# Tuning a minibinder against a Bacillaceae abasic site processing protein

The target is the abasic site processing protein from Bacillaceae.

Target sequence: MCGRFTLTADAEQLMALFQLSFFPEEYVPRFNISPSQQVLSAVKAAEGYKAGYLKWGLVPFWVKDAKKWKPLINARAESLEEKASFKHLLDKRRCIIFADGYYEWKEKGGKKRPYRIVKQDGKPFAFAGLWDKNDGEAGGLPTCTIITVPANGELGEIHDRMPAIFTVREEIAAWLDKSKPFPEVRPLLKTAPENLFYAYEVSPAVNSPKNESEACIRPAEEE

Starting binder: DRLMREMRRIRRLMKKYGPNKRVRRLIKRLYKAASPRGRREILRFFRRVNPPFMKKFQFELIAEE

Modelled complex:
């Protein structure tokens, strides 16, 4: 499950790379982003692409008692059109979620070991996401989910799912274009090509969600 | 000017009653009617008034432009 990630780039890099016309002043880089946290996201607005925060863990608008709802941190691309939690979002409530790496745990010798997955060039990228607003949840504030696809062969050795990832501006532009109905943008939700990303084992510091230091992204030391 | 007067009025309501549904509706109405420059001013103004609320609420404003 894609449940932890990083966004370590500074604001200037993100604004330039993604051509953002608005960026929140309170942004700080993060080394260990976890479910239920605010995640830096973007949409196409009237005057360009604008960044803002969504709470990670989707609560659909129709949920009556948010305390009894399990927030949805992922949505499988293969079944989006069939799921009551997602199908109403597909045309008008698409977003991206910024990242420059994500974590997965691989079982090895009876112990789960954390790996960080990054682009070969180290640059940021975007997860495909959906967002909704539930009036009863946290004062009617918006929540999001990350869309997943099957992992490619290389990353599949670690975990069988990966985020649907955009690494080029044209894909992001199409995904965020509210004039394009979901069937037109559905093909963008695809497994990343081989050799675009690589994985390396990181320190077990990342295992605690409270660890927000650079130690989380350090390569594991040999034991 | 007129934008500043309206923002100050909404600030008073927010301080008295909190960022309830009526206050949120007033901010949305003001934001939707504003020029691009006015929208940036609205976001900056209310970020200073109630930072935790605006961190969360501003996404809805930009997404509904």

All structures and outcomes here are model predictions, and experiments might show different effects on binding.

## The binder's second helix

Round 1 mutated lysine 28 to aspartate and tyrosine 31 to tryptophan. Predicted affinity decreased sharply. Binder Lys28 had sat near the like-charged target Lys133, and Tyr31 had only grazed target Lys50. An aspartate might have been expected to relieve the repulsion, but the variant could not be placed reliably on the target, so no new contacts explained the loss. The starting design remained the running best.

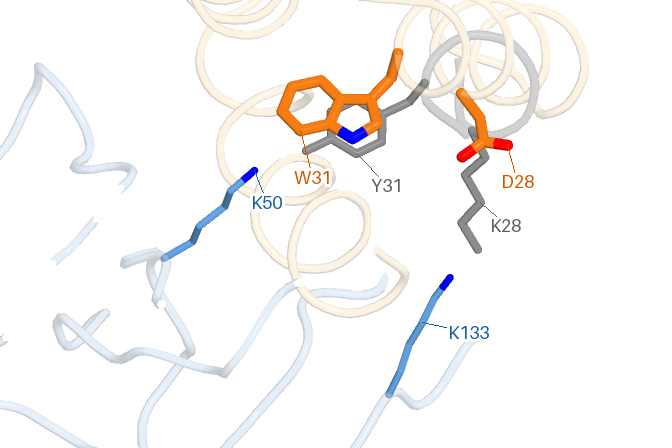
Lysine 28 to aspartate and tyrosine 31 to tryptophan, with old side chains in gray, new ones in orange, and target Lys50 and Lys133 in blue. These views use one predicted model apiece and draw its polar contacts as dashes; the text counts only contacts that most of the models share.

## The fourth helix and the target's strands

Round 2 changed isoleucine 62 to tyrosine and alanine 63 to isoleucine, both in the binder's fourth helix. Predicted binding improved. Ile62 had rested against target Val43 and Lys50, whereas the longer tyrosine reached Phe22, Ala45 and Lys50. Ile63 kept the alanine's contacts with target Val43 and Trp131 and added Pro142, but lost a backbone hydrogen bond to Lys178.

Larger side chains plausibly covered more nonpolar surface, although the binder also shifted, with its Lys55 replacing its Arg47 in a salt bridge to target Glu25. Both mutations were carried into the new running best.

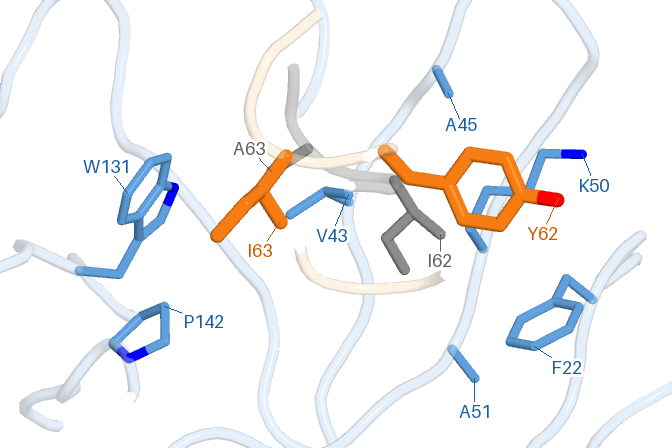
Isoleucine 62 to tyrosine and alanine 63 to isoleucine, with target Phe22, Val43, Ala45, Lys50, Trp131 and Pro142.

In round 3, mutating lysine 56 to arginine in the same helix left predicted binding essentially unchanged. The lysine had only brushed target Glu26, while the arginine formed a salt bridge with it and a hydrogen bond to Gln38. Such polar contacts may barely repay the cost of displacing water. The mutation was not kept.

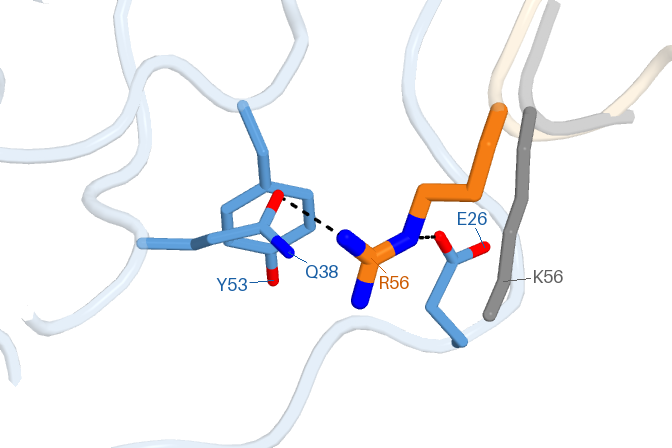
Lysine 56 to arginine, with target Glu26, Gln38 and Tyr53.

Round 4 combined phenylalanine 59 to methionine with tyrosine 62 to tryptophan, and the variant ranked lower. Phe59 had lain across the target's strands, against Val43 and the stretch from Lys50 to Leu54. Methionine kept Val43, Gly52 and Leu54 and gained Ser41, but lost Lys50, Ala51 and Tyr53. Trp62 gave up target Ala45 and hydrogen-bonded to the backbone of Ala51.

A flexible chain may cover this surface less well than a flat ring, but the bulky tryptophan or the accompanying shift in pose could also have been responsible. Neither mutation was retained.

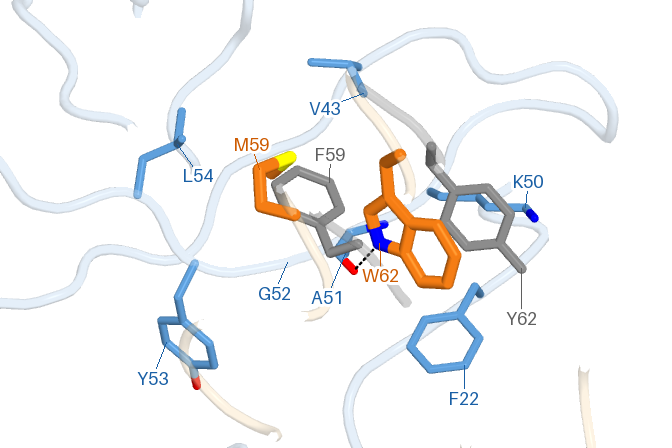
Phenylalanine 59 to methionine and tyrosine 62 to tryptophan, with target Phe22, Val43 and Lys50 through Leu54.

Round 5 returned isoleucine 63 to alanine, and predicted binding became much weaker. The alanine still met target Val43 and Trp131 and recovered the backbone hydrogen bond to Lys178, but no longer reached Pro142. The binder moved, losing the bridge from its Lys55 to target Glu25 and the contact of its Gln58 with Phe22. In this background, isoleucine's bulk apparently helped seat the helix, and Ile63 stayed.

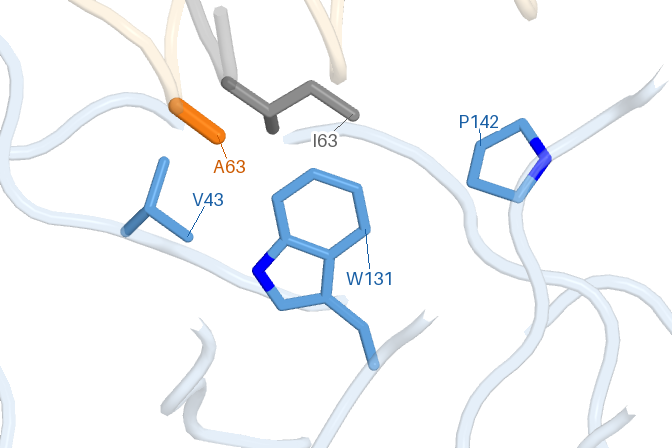
Isoleucine 63 to alanine, with target Val43, Trp131 and Pro142.

## The binder's tip and the target's loops

Round 6 mutated glutamate 65, the binder's C-terminal residue, to arginine. The variant ranked far lower. Glu65 had lain against target Ala45 and hydrogen-bonded to the backbone of Ala46, and the variant had no dependable pose. An arginine side chain cannot accept a hydrogen bond as a carboxylate does, and it may have been repelled by target lysines in this region. The running best kept Glu65.

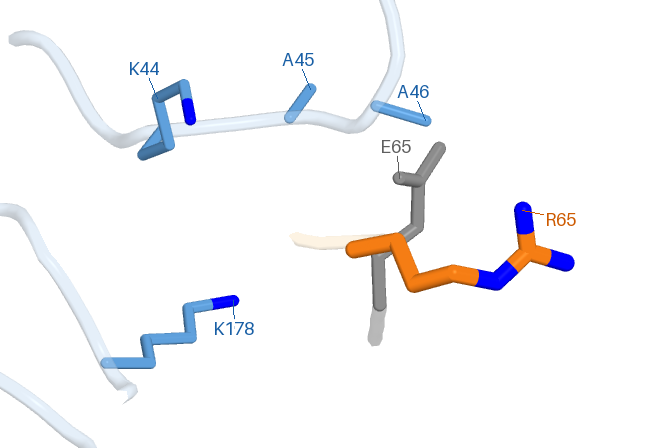
Glutamate 65 to arginine, with target Lys44, Ala45, Ala46 and Lys178.

Round 7 paired lysine 56 to arginine with isoleucine 63 to alanine. Predicted affinity increased. Where the lysine had merely skimmed target Glu26, Arg56 now lay against Gln38, Tyr53, Lys55, Leu141 and Pro142 of the target. It formed a salt bridge with Glu137 and hydrogen bonds to the backbone of Leu141 and Pro142. Ala63 again traded target Pro142 for the backbone bond to Lys178. In the shifted pose, binder Phe53 met target Leu141 and binder Lys21 paired with Asp135.

Alone, one of these mutations had been neutral and the other strongly unfavorable. The smaller residue at 63 probably let the helix settle where arginine's broad guanidinium group could reach the loop backbone. The pair was carried forward as the running best.

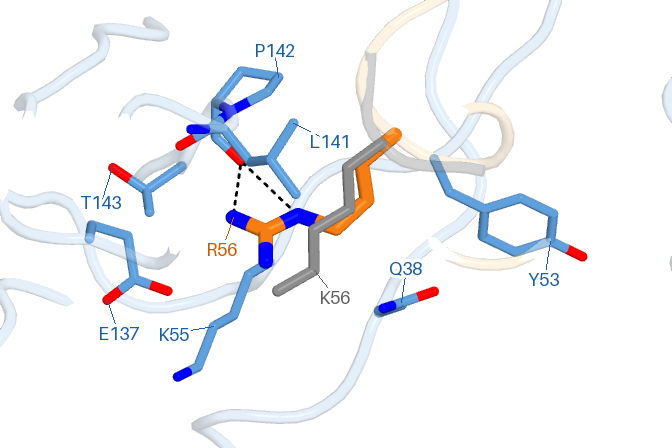
Lysine 56 to arginine, with the old binder laid onto the new pose, beside target Gln38, Tyr53, Lys55, Glu137, Leu141 and Pro142.

## The aromatic side chains of the fourth helix

Round 8 changed phenylalanine 57 to asparagine and phenylalanine 59 to alanine, and predicted binding was greatly reduced. Phe57 had leaned on target Leu141, while Phe59 had covered Ser41, Ala42, Val43, Gly52, Leu54 and Trp131. No trustworthy complex emerged. Removing both rings presumably stripped away much of the buried nonpolar surface, though their shares could not be separated. Both phenylalanines stayed.

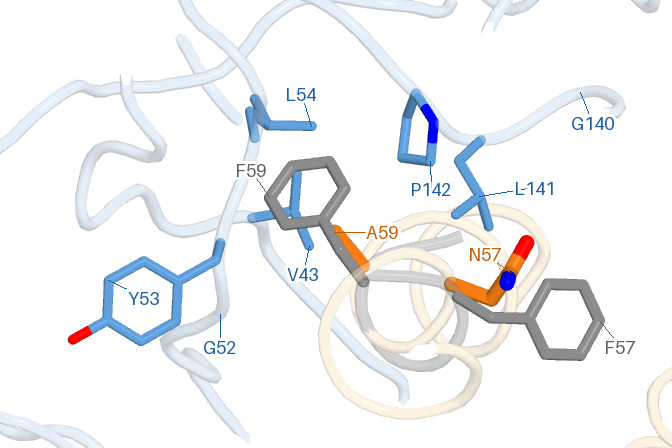
Phenylalanine 57 to asparagine and phenylalanine 59 to alanine, laid onto the earlier design's pose, with target Val43, Gly52, Tyr53, Leu54 and Leu141.

Round 9 tried phenylalanine 59 to isoleucine with tyrosine 62 to phenylalanine. Predicted affinity fell steeply. Phe59 had occupied the patch around target Val43 and Leu54, and Tyr62 had touched Phe22 and Lys50, but the variant's placement was uncertain. Isoleucine is hydrophobic yet shorter and branched, so it may have fitted the patch poorly, whereas position 62 lost only a hydroxyl. The pair was discarded.

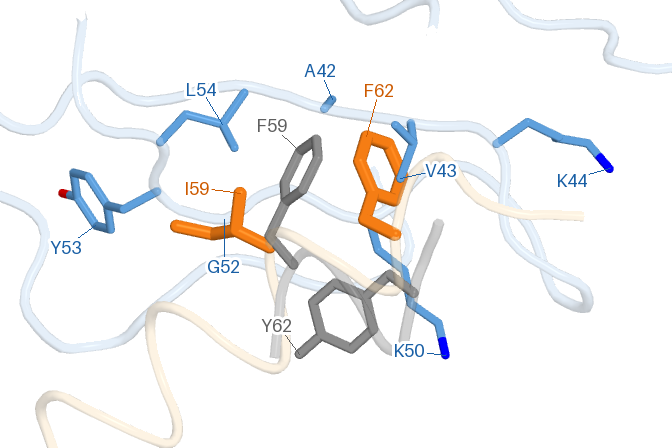
Phenylalanine 59 to isoleucine and tyrosine 62 to phenylalanine, laid onto the earlier design's pose, with target Val43, Lys50, Gly52 and Leu54.

## Charged positions around the interface

Round 10 mutated lysine 55 to isoleucine and arginine 56 to lysine. Predicted binding was far weaker. Ile55 still touched target Glu26 and Tyr53, but lost the lysine's contact and hydrogen bond with Gln38. Lys56 reached only target Gln38 and Leu141, without the Glu137 salt bridge or the backbone bonds. Together with round 5, which also had Lys56 alongside Ala63, this suggested that positive charge alone could not replace arginine. The running best was unchanged.

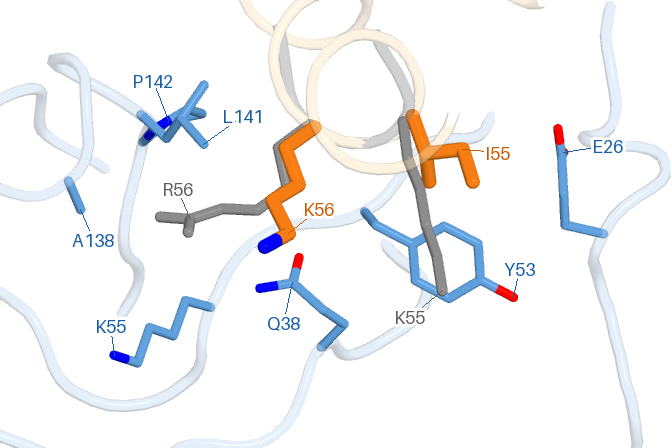
Lysine 55 to isoleucine and arginine 56 to lysine, with target Glu26, Gln38, Tyr53, Leu141 and Pro142.

In round 11, tyrosine 31 to aspartate and glutamate 65 to lysine ranked far below the running best. Tyr31 had been at the fringe of target Lys50, and Asp31 found no lasting partner. Glu65 had hydrogen-bonded to the backbone of target Ala46 and formed a salt bridge with Lys50, while Lys65 only grazed Ala46 and Lys178. Binder Arg56 also lost its bridge to target Glu137. Given round 6, the charge reversal at 65 was the likelier cause. Neither mutation was kept.

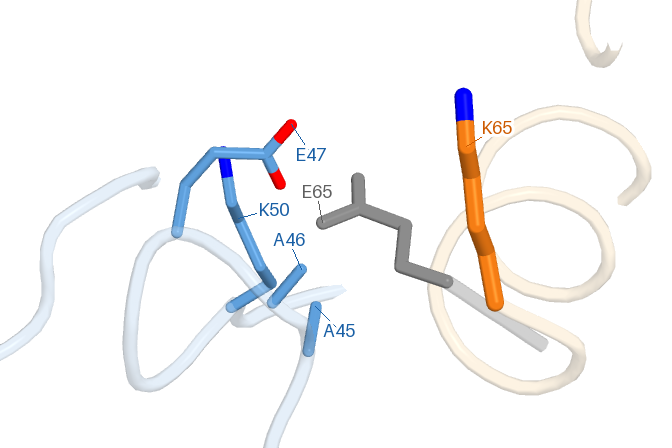
Glutamate 65 to lysine, with target Ala45, Ala46, Glu47 and Lys50.

Round 12 changed lysine 28 to tyrosine and glutamate 64, late in the fourth helix, to glutamine. Predicted binding was reduced. Tyr28 removed the like charge near target Lys133 but made no stable contact. Glu64 had been loosely associated with target Arg93 and Lys133, and Gln64 only brushed Trp131. A weak electrostatic attraction may have been lost, but these marginal contacts did not clearly explain the result. Both mutations were dropped.

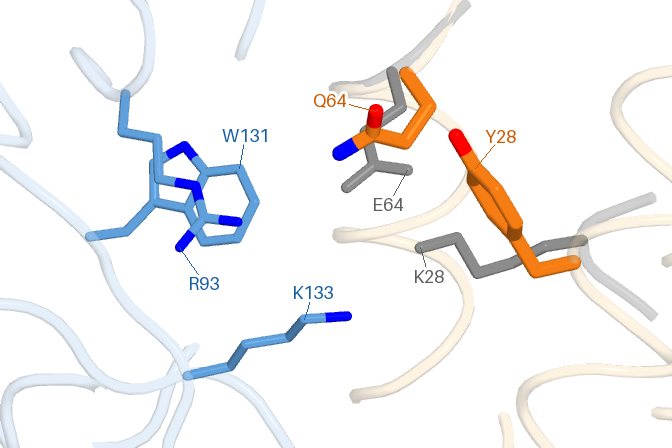
Lysine 28 to tyrosine and glutamate 64 to glutamine, with target Arg93, Trp131 and Lys133.

Round 13 combined arginine 56 to lysine with glutamate 60 to proline, and predicted affinity decreased markedly. Arg56 had gripped the target loop at Leu141 and Pro142, while Glu60 had rested on Trp131 and formed a salt bridge with Lys133. The variant could not be positioned with confidence. Besides the loss of these side chains, proline may have distorted the fourth helix, since it cannot donate a backbone hydrogen bond. The running best stood.

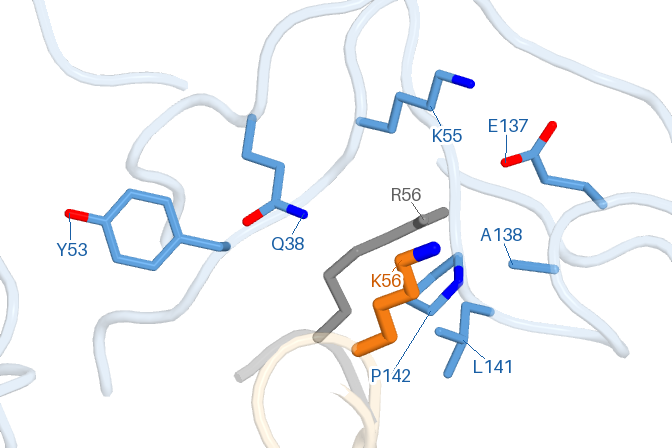
Arginine 56 to lysine, laid onto the earlier design's pose, with target Gln38, Tyr53, Glu137, Leu141 and Pro142.

## Around the target's Phe22, Gln38 and Val43

Round 14 mutated arginine 47, in the third helix, to isoleucine and phenylalanine 59 to asparagine. The variant ranked much lower. Arg47 had lain against target Phe22 and Phe59 against the strands, and no convincing binding mode remained. A small polar amide probably suited the patch around target Val43 and Leu54 poorly, though the mutation at 47 may have contributed. Neither was adopted.

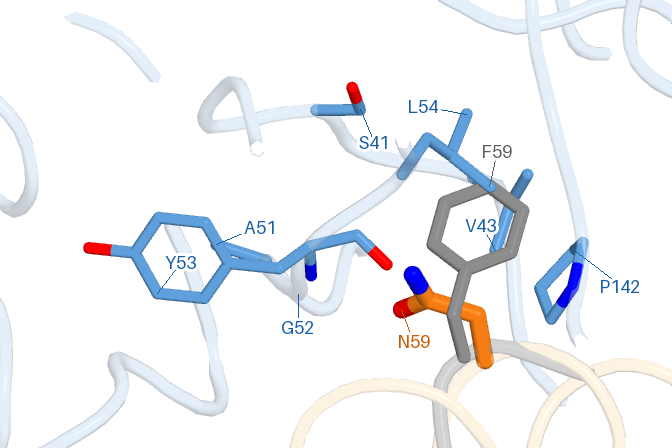
Phenylalanine 59 to asparagine, laid onto the earlier design's pose, with target Ser41, Val43, Gly52, Tyr53 and Leu54.

Round 15 changed lysine 55 to asparagine and alanine 63 to leucine. Predicted binding weakened greatly. Binder Lys55 had stretched along target Glu26 and Tyr53 and hydrogen-bonded to Gln38, while Ala63 had sat against Val43 and Trp131. The variant's pose was unresolved. Asparagine may have been too short to do the lysine's work. Leucine may have crowded the arrangement adopted in round 7, although the equally large isoleucine had suited the earlier one. The running best stayed the same.

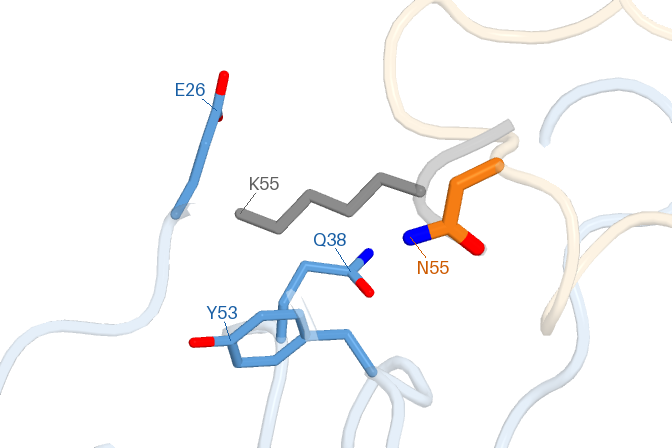
Lysine 55 to asparagine, with target Glu26, Gln38 and Tyr53.

Round 16 mutated tyrosine 62 to phenylalanine, and predicted binding was stronger. The ring kept its contacts with target Phe22 and Lys50 and added Ala51, while binder Gln58 replaced Arg47 against Phe22. The tyrosine's hydroxyl had shown no hydrogen bond to the target, so removing it plausibly allowed a closer fit. The result also pointed to Ile59 as the liability in round 9. This variant became the running best.

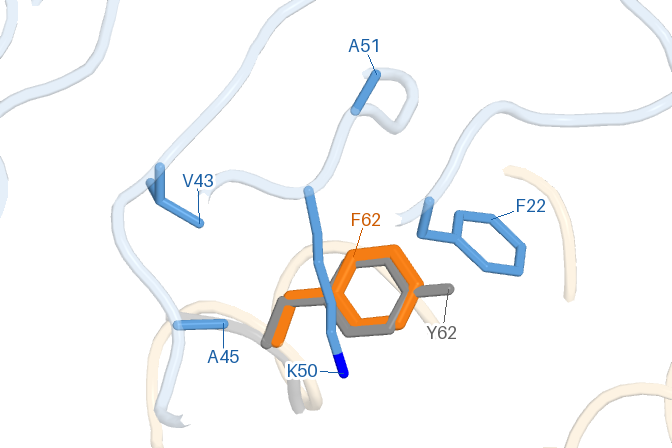
Tyrosine 62 to phenylalanine, with target Phe22, Val43, Ala45, Lys50 and Ala51.

## What the target wants from a binder

The best design overall came from round 16. It ranked far above the start and had a confidently predicted interface, with a net change of just lysine 56 to arginine and isoleucine 62 to phenylalanine.

Final binder: DRLMREMRRIRRLMKKYGPNKRVRRLIKRLYKAASPRGRREILRFFRRVNPPFMKRFQFELFAEE

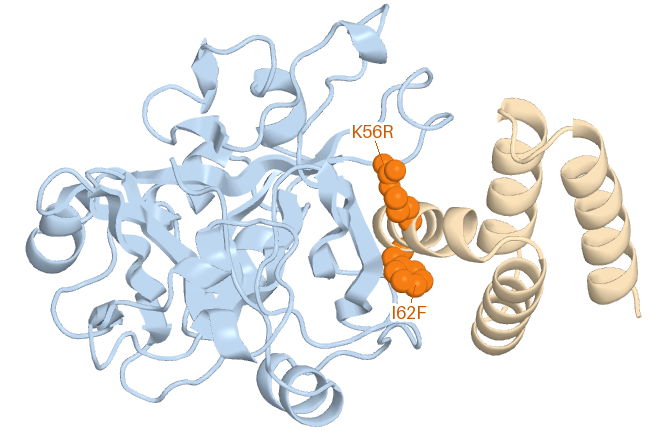
The final complex, with the target in pale blue, the binder in pale orange, and side chains that differ from the start as orange spheres.

The predictions favored an interface carried by the binder's fourth helix, with flat aromatic rings at its center. Phe59 covered the patch around target Val43, Leu54 and Trp131, and every variant that replaced it ranked lower, though each had a second mutation. At 62, phenylalanine suited the surface by target Phe22, Lys50 and Ala51 better than tyrosine. Binder Phe53 and Phe57 added contacts with target Leu141.

Around these rings, the predictions favored arginine at 56 to bond with the target's backbone at Leu141 and Pro142, together with a small alanine at 63. With lysine at 56, isoleucine had been preferred at 63, so these positions were best chosen together. The best design also kept the long Lys55 for target Gln38, and the acidic Glu60 and Glu65 for target Lys133 and Lys50.

The predictions argued against a positive charge at the binder's tip, nonaromatic residues at 59 and, less directly, shorter side chains at 55 or proline within the fourth helix. Neither variant that removed the apparent repulsion at binder Lys28 ranked higher, and a new salt bridge did not by itself guarantee stronger predicted binding.